Q: The target is mitochondrial inner membrane protease subunit 2 from Wallemia ichthyophaga, possibly just one domain of it. Its sequence is: MKQSVKPLRFLGLLSVSYYFVHNCYSLVSIKGRSMQPSLNPDTNKLSSDILILNKWLPFSHFKHGDIIALRPPDNPNKLAIKRIIGLYGDTINDSYVDRGHCYVQGDETFHSIDSRQYGQISLGTIIGKGIAIVYPFDRLQWLH

The starting binder is an antibody Fv: VH: QVQLQQSGTELKKPGASVKISCKATGYTSKDDLYEWIKQRPGHGLEWIGEIFLYNGMTNYNENFKGKATFTANTSSNTVYMQLSSLTSEDSAVYYCARSKGRSPFAYWGQGTLVTVSA VL: DIVMTQSQKFMSTSVGDRVSVTCKASQNVRHYLAWYQEKPGQSPKTLIYSASNRASGVPDRFTGSASGTDFTLTITNVQSEDLAEYFCQQDYSDPYTFGGGTKLEIK

Backbone model:
């Protein structure tokens, strides 16, 4: 009983731990220029920044300046990375940001399709919050 | 106009659980945040928490953590609240609500009466 | 938690009168204050959001105002259909809390 159950418990714990980590965090390769210079600076053409996302957040944890992954309304099958610049109660470009919504922009204004084109977005379109750059290793850093 | 239809009256024994549904019709995809509110005589209205329909992200009132659990079914435009380990203090009318634009709780369901008695 | 206090539980008035329902927040909630109307046998309905903005379809005789942490819903030219319970609520900080309610009776 005691000895024969330990290997099965250990495999069960590993499986549960893997499932939890896989569902709460993700690695994302950043494509394009929309978050330059913060992500994918021009000097590193052969590699893309890889971010770790936290996908297990209440919406009340989002703050101005957070880098987030979202499904944009202009291409909902695509993952986009943007920065929150407006939250509930803010007025951006004569538009009030509604409860449960945010206003997002890319850091590289000329190479980003964002809330300037499609308006505020529901926080429900957010996939996760960017925590850190984890690759390339010379760019290892916390975000924000 | 958005209409919120809740499931019907529930009679439960102490220690049981209950699952209340809230189905939206006439809504737009831009607004998917749902709120849950408890109304008891003598205790007024209490905010239980909230859920986004499409990604399932939740925020709970600390007083209801462990008591209430929210889930969502995107294909049916329905959110659910499960109340566990029912006691007589859980006897109340429970409302779901949605924000619209700047107005919090702009649309309210008809309410679901839950009665817990031995 | 932010406590919302409606000190008057019951108020009585007559058609055509002016009545004010008050609500005090235990700390500054800025303009994040809403007023709800619950008529007998009906679900609550939003009257005022952001302290002073009328919701769609709400008559002009309902007005909201604020002074510091003191909030007031004023009903002018009271009508018989205004028989209801009125609640304030802050949405500044979770948990989003409600006042205890004020029942308005029409003579």
């Amino acid at each position: 009983m005691k000895q024969s159950v330990k290997p099965l418990r250990f495999l069960g714990l590993l499986s549960v731990s893997y499932y939890f980590v896989h569902n709460c965090y993700s690695l994302v390769s950043i494509k394009g220029r929309s978050m330059q210079p913060s992500l994918n600076p021009d000097t590193n053409k052969l590699s893309s920044d890889i971010l770790i996302l936290n996908k297990w957040l209440p919406f009340s944890h989002f703050k101005h300046g957070d880098i987030i992954a979202l499904r944009p309304p202009d291409n909902p099958n695509k993952l986009a990375i943007k920065r929150i610049i407006g939250l509930y109660g803010d007025t951006i470009n004569d538009s009030y940001v509604d409860r449960g919504h945010c206003y997002v922009q890319g850091d590289e204004t000329f190479h980003s399709i964002d809330s300037r084109q499609y308006g505020q977005i529901s926080l429900g379109t957010i996939i996760g919050k960017g925590i850190a750059i984890v690759y390339p290793f010379d760019r290892l850093q916390w975000l924000h | 106009q958005v209409q919120l239809q809740q499931s019907g009256t529930e009679l439960k024994k102490p220690g049981a659980s209950v699952k209340i549904s809230c189905k939206a019709t006439g809504y737009t995809s831009k607004d998917d945040l749902y709120e849950w509110i408890k109304q008891r005589p003598g205790h007024g209205l209490e905010w239980i928490g909230e859920i986004f329909l499409y990604n399932g992200m939740t925020n709970y009132n600390e007083n209801f953590k462990g008591k209430a659990t929210f889930t969502a079914n995107t294909s049916s435009n329905t959110v659910y609240m499960q109340l566990s380990s029912l006691t007589s203090e859980d006897s109340a009318v429970y409302y779901c609500a949605r924000s619209k634009g700047r107005s919090p709780f702009a649309y309210w369901g008809q309410g679901t009466l839950v009665t817990v008695s031995a | 938690d932010i406590v919302m206090t409606q000190s008057q539980k019951f108020m009585s008035t007559s058609v055509g009168d002016r009545v004010s329902v008050t609500c005090k927040a235990s700390q500054n909630v800025r303009h994040y204050l809403a007023w709800y109307q619950e008529k007998p046998g009906q679900s609550p309905k939003t009257l005022i959001y952001s302290a002073s903005n009328r919701a769609s379809g709400v008559p002009d005789r309902f007005t909201g105002s604020a002074s510091g942490t003191d909030f007031t819903l004023t009903i002018t030219n009271v009508q018989s259909e205004d028989l209801a319970e009125y609640f304030c609520q802050q949405d500044y900080s979770d948990p989003y809390t409600f006042g205890g309610g004020t029942k308005l009776e029409i003579k």

Where do they meet?

A: At a patch of target loops and short helical and strand segments, including Leu57 to Phe62, Tyr88, Gly89, Tyr96 to His101 and Gln120 to Ile126. All structures and outcomes here come from computation, not measurement. Binder residues carry VH or VL and are numbered sequentially along each chain; the rest belong to the target.

Q: How does the first candidate fare, with VH glycine 101 to alanine in CDR-H3 and VL aspartate 91 to threonine in CDR-L3?

A: It is strongly disfavored by the calculation. In the starting design, VH Gly101 forms a main-chain hydrogen bond with Arg99, while VL Asp91 lies against Tyr88 and hydrogen-bonds to it. The candidate has no reliable placement on the target, so neither substitution can be singled out.

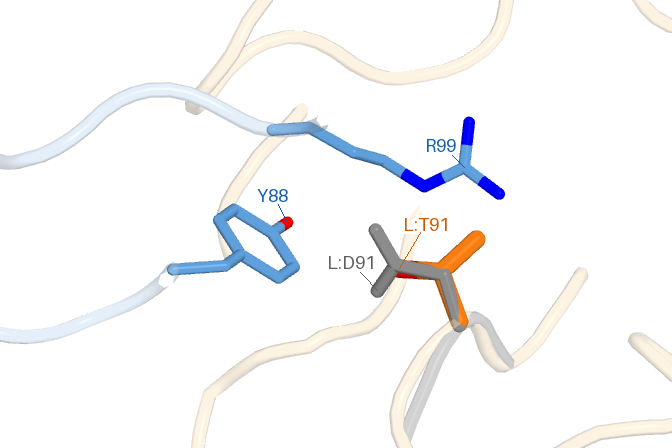
VL aspartate 91 to threonine, overlaid on the earlier pose near Tyr88 and Arg99, with the old side chain gray, the new one orange and target residues blue. Here and below, any dashes link polar atoms that lie close in one sampled model; a bond that most other predictions lack is treated as absent in the text.

Q: What about VL tyrosine 32 to leucine, in CDR-L1?

A: The calculation disfavors it. Leucine still touches Tyr88 and Gly89, and neighboring VL residues gain contacts, including a salt bridge from VL Arg30 to Asp90. However, VH Asn55 loses its hydrogen bond to the Ile126 backbone, and VH Met57 leaves Phe62. The aromatic ring may help seat the whole Fv.

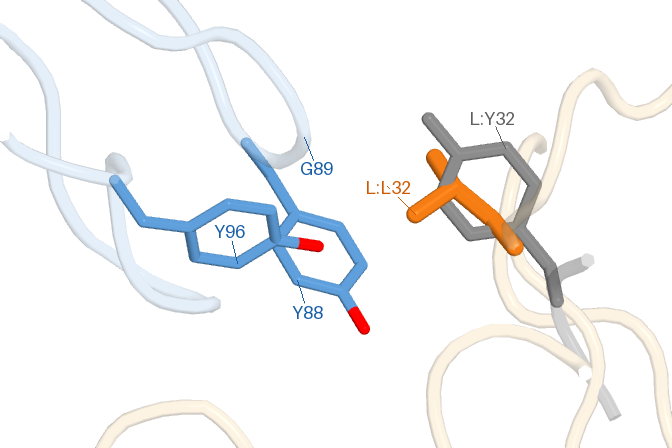
VL tyrosine 32 to leucine, with target Tyr88, Gly89 and Tyr96.

Q: And VH aspartate 32 to alanine, in CDR-H1?

A: This is heavily disfavored. The aspartate hydrogen-bonds to Ser122, which alanine's methyl group cannot do, and no dependable pose emerges. The starting design remains the current lead.

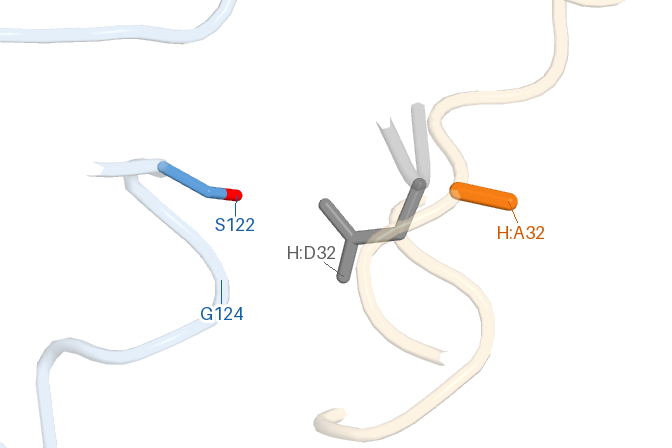
VH aspartate 32 to alanine, beside Ser122 and Gly124.

Q: What comes of VH glutamate 35 to aspartate, in CDR-H1, with VL aspartate 91 to glutamate?

A: The pair is favored by the calculation, and both enter the current lead. VH Asp35 keeps the salt bridge to Arg99. The longer VL Glu91 forms one with that arginine too, and keeps a hydrogen bond to Tyr88, now involving backbone. VH Leu33 also settles against Arg99, while VH contacts with Phe59 disappear. Surrounding the positive arginine with carboxylates plausibly helps, though neither substitution is tested alone.

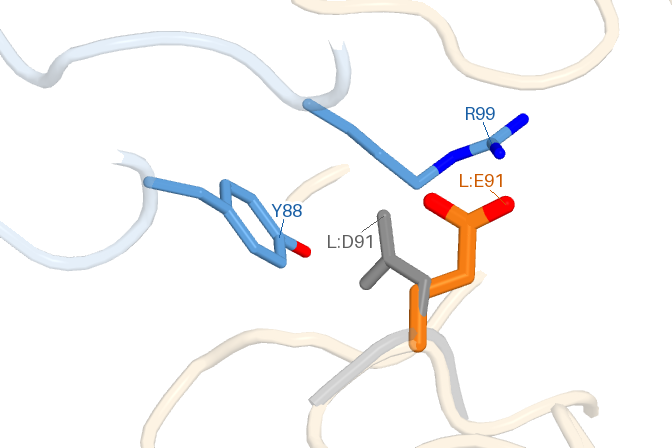
VL aspartate 91 to glutamate near Tyr88 and Arg99, with the old binder overlaid on the new pose.

Q: Next is VH leucine 33 to lysine, in CDR-H1, with VL arginine 30 to lysine, in CDR-L1.

A: That candidate is disfavored. VL Lys30 preserves the arginine's hydrogen bond to the Gly89 backbone, but VH Lys33 puts a positive charge beside Arg99, where leucine offers a nonpolar surface. The bond from VH Asp32 to Ser122 also goes, although VL Tyr32 gains contacts. Repulsion is a likely cause, but the pairing leaves it unproven.

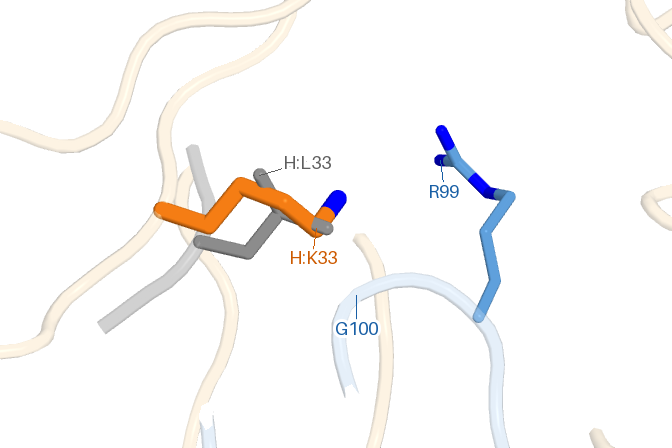
VH leucine 33 to lysine, next to Arg99 and Gly100.

Q: How does VL tyrosine 96 to phenylalanine do, in CDR-L3?

A: The calculation disfavors this one. Either ring rests against Arg99, so the contacts do not explain the difference. The hydroxyl may suit these charged surroundings.

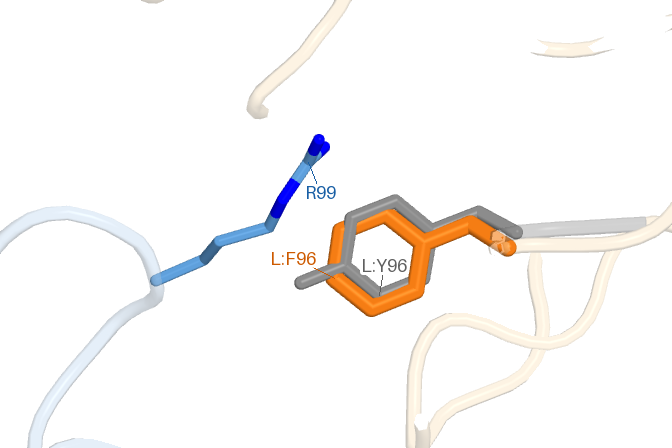
VL tyrosine 96 to phenylalanine, with Arg99.

Q: And VL arginine 30 to serine?

A: The calculation is essentially indifferent, and the current lead keeps arginine. The short serine gives up the hydrogen bond to the Gly89 backbone and makes no lasting target contact, suggesting that this bond contributes little.

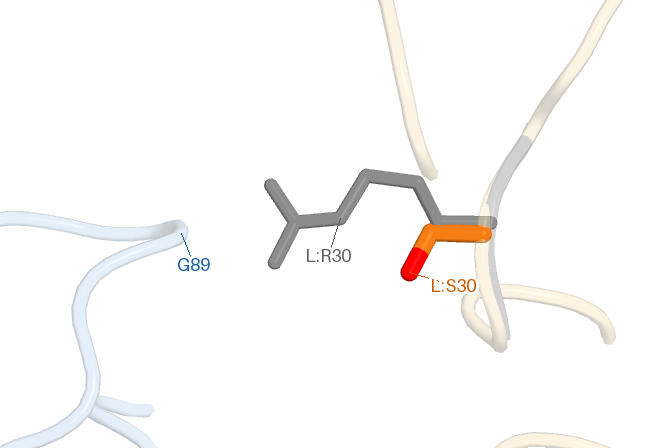
VL arginine 30 to serine, near Gly89.

Q: What happens with VH aspartate 32 to asparagine?

A: It is strongly disfavored. Asparagine is similar in size and can form hydrogen bonds, yet it fails to hold Ser122, and VH Leu33 loses contact with Arg99. The charged carboxylate, a stronger acceptor than an amide, seems to be what matters.

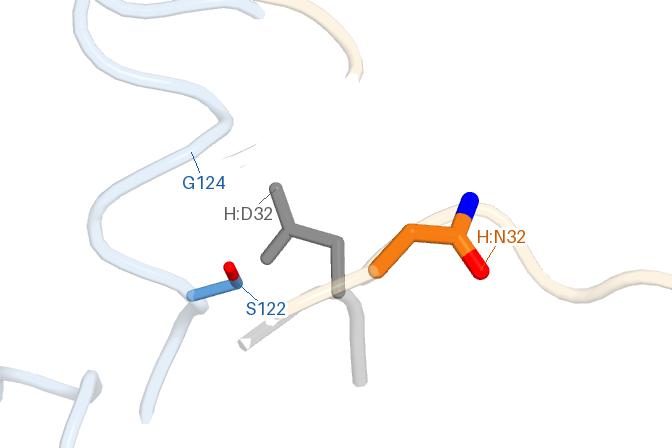
VH aspartate 32 to asparagine, with Ser122 and Gly124.

Q: What of VH tyrosine 54 to alanine with VH asparagine 55 to aspartate, both in CDR-H2?

A: The calculation disfavors them by a wide margin. In the current lead, VH Tyr54 only grazes Gly124, while VH Asn55 nestles against Leu57 and Gly124 and hydrogen-bonds to the backbone of Leu123 and Ile126. The candidate yields no trustworthy pose. Aspartate lacks the amide that can donate to backbone carbonyls, a possible explanation, but losing the ring could matter too.

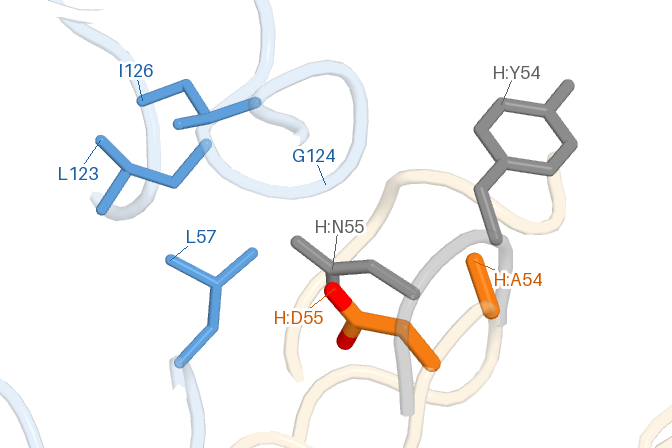
VH asparagine 55 to aspartate and VH tyrosine 54 to alanine, with Leu57, Leu123, Gly124 and Ile126.

Q: And VH aspartate 32 to valine?

A: This too is heavily disfavored, with no convincing placement. Valine's nonpolar side chain cannot hydrogen-bond to Ser122. Alanine, asparagine and valine all lack the carboxylate, which supports a specific need for it.

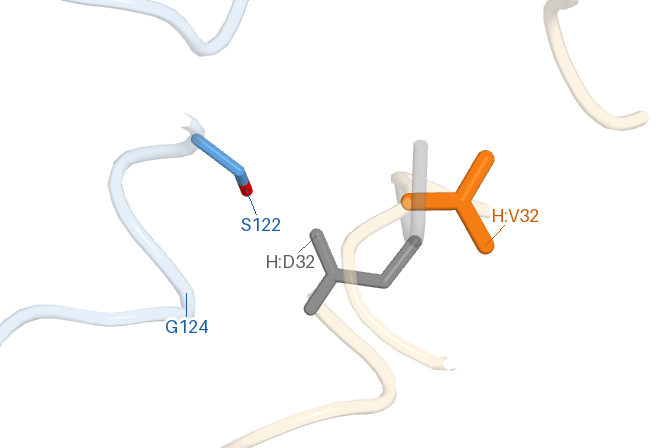
VH aspartate 32 to valine, overlaid on the earlier pose near Ser122 and Gly124.

Q: How about VH serine 29 to tyrosine with VH lysine 30 to asparagine, in CDR-H1?

A: The calculation favors the pair, and both join the current lead. Beforehand, the serine has no persistent contact and the lysine only brushes Ser122. VH Tyr29 now lies against Pro73, Pro76 and Thr125 and hydrogen-bonds to the Arg71 backbone. VH Asn30 touches Ile121, bonds to the backbone of Gln120 and Ser122, and uses its own backbone to bond with His101. Aromatic rings suit proline surfaces and amides suit exposed backbone, so either or both could account for the gain.

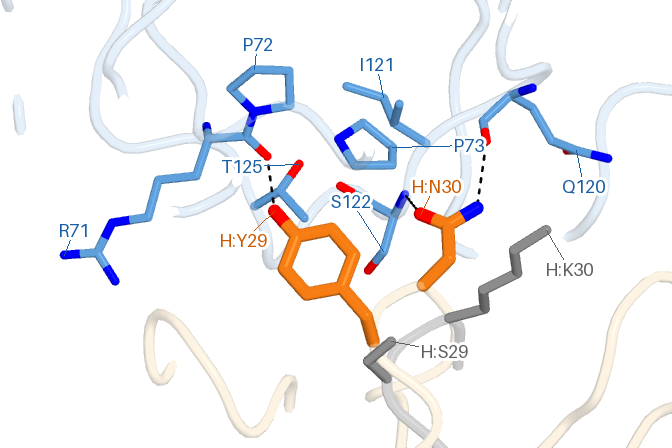
VH lysine 30 to asparagine and VH serine 29 to tyrosine, with Arg71 to Pro73, Gln120 to Ser122, and Thr125.

Q: What about VH serine 99 to glycine, in CDR-H3?

A: It is favored by the calculation and is carried forward. The serine's initial hydrogen bond to Arg99 is already absent in the current lead, and glycine makes no stable contact either. Elsewhere, VH Asn30 gains contact with Pro73. Extra room or flexibility might let the loops settle, but the cause is unclear.

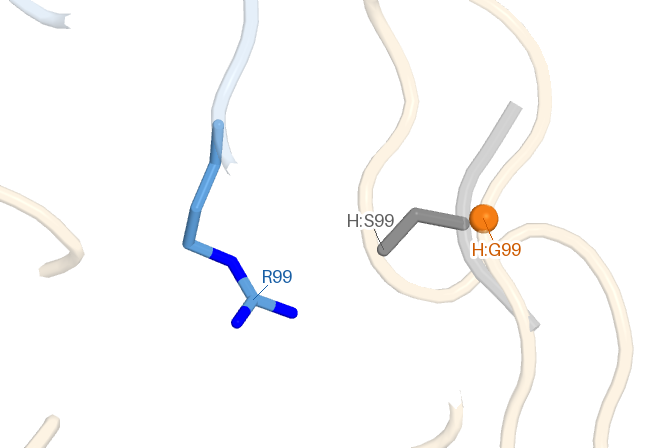
VH serine 99 to glycine, near target Arg99.

Q: And VH leucine 33 to threonine with VL tyrosine 32 to phenylalanine?

A: Together they are strongly disfavored. In the current lead, the leucine rests against Arg99 and the tyrosine against Tyr88; the candidate cannot be placed with confidence. Threonine offers less nonpolar surface and phenylalanine lacks the hydroxyl, but their effects cannot be separated.

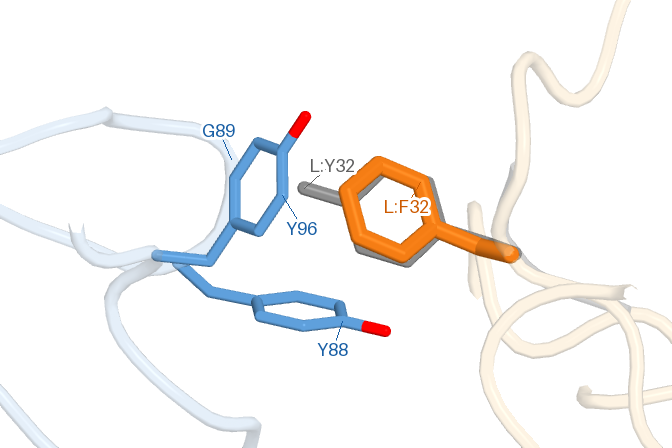
VL tyrosine 32 to phenylalanine, overlaid on the earlier pose near target Tyr88, Gly89 and Tyr96.

Q: What does VH glycine 101 to serine do?

A: It is neither favored nor disfavored, so glycine stays. Both residues only skim Asp98, suggesting that there is room for a small side chain in this pose.

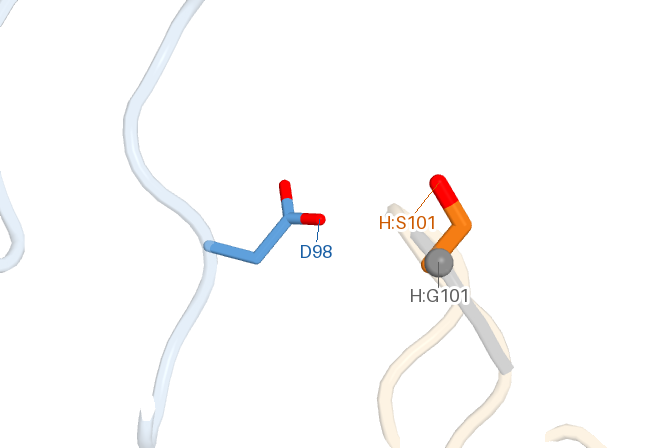
VH glycine 101 to serine, beside Asp98.

Q: Which design is best overall?

A: The one carrying VH Tyr29, Asn30, Asp35 and Gly99 with VL Glu91. The calculation strongly favors it over the start, and its predicted interface is confident: VH: QVQLQQSGTELKKPGASVKISCKATGYTYNDDLYDWIKQRPGHGLEWIGEIFLYNGMTNYNENFKGKATFTANTSSNTVYMQLSSLTSEDSAVYYCARGKGRSPFAYWGQGTLVTVSA VL: DIVMTQSQKFMSTSVGDRVSVTCKASQNVRHYLAWYQEKPGQSPKTLIYSASNRASGVPDRFTGSASGTDFTLTITNVQSEDLAEYFCQQEYSDPYTFGGGTKLEIK

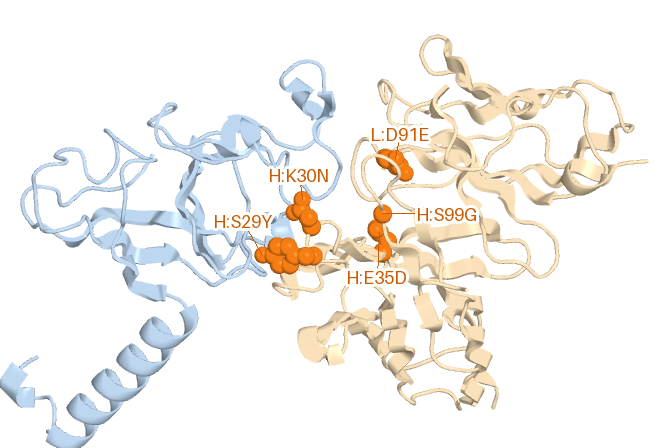
The whole final complex, with the target pale blue, the binder pale orange and side chains that differ from the start as orange spheres.

Q: So what does this target want from a binder?

A: The predictions favor acidic and nonpolar partners around Arg99: salt bridges from VH Asp35 and Glu50, with VH Leu33 and VL Tyr96 alongside. VL Glu91 bonds with Tyr88, though its salt bridge is absent from the final model, and Tyr88 also takes the ring of VL Tyr32.

Along Gln120 to Ile126, they favor precise hydrogen bonding, most clearly from VH Asp32 to Ser122, with the amides of VH Asn30 and Asn55 meeting target backbone. VH Tyr29 covers the prolines, while VH Phe52 and Met57 provide nonpolar cover for Leu123. Glycine is preferred to serine at VH 99, and serine is tolerated at VH 101 and VL 30.

The predictions argue against removing the VH Asp32 carboxylate, putting leucine at VL 32 or dropping the VL Tyr96 hydroxyl. Less certainly, since the evidence comes from paired substitutions, they discourage positive charge beside Arg99 and replacing VH Asn55 with an acid.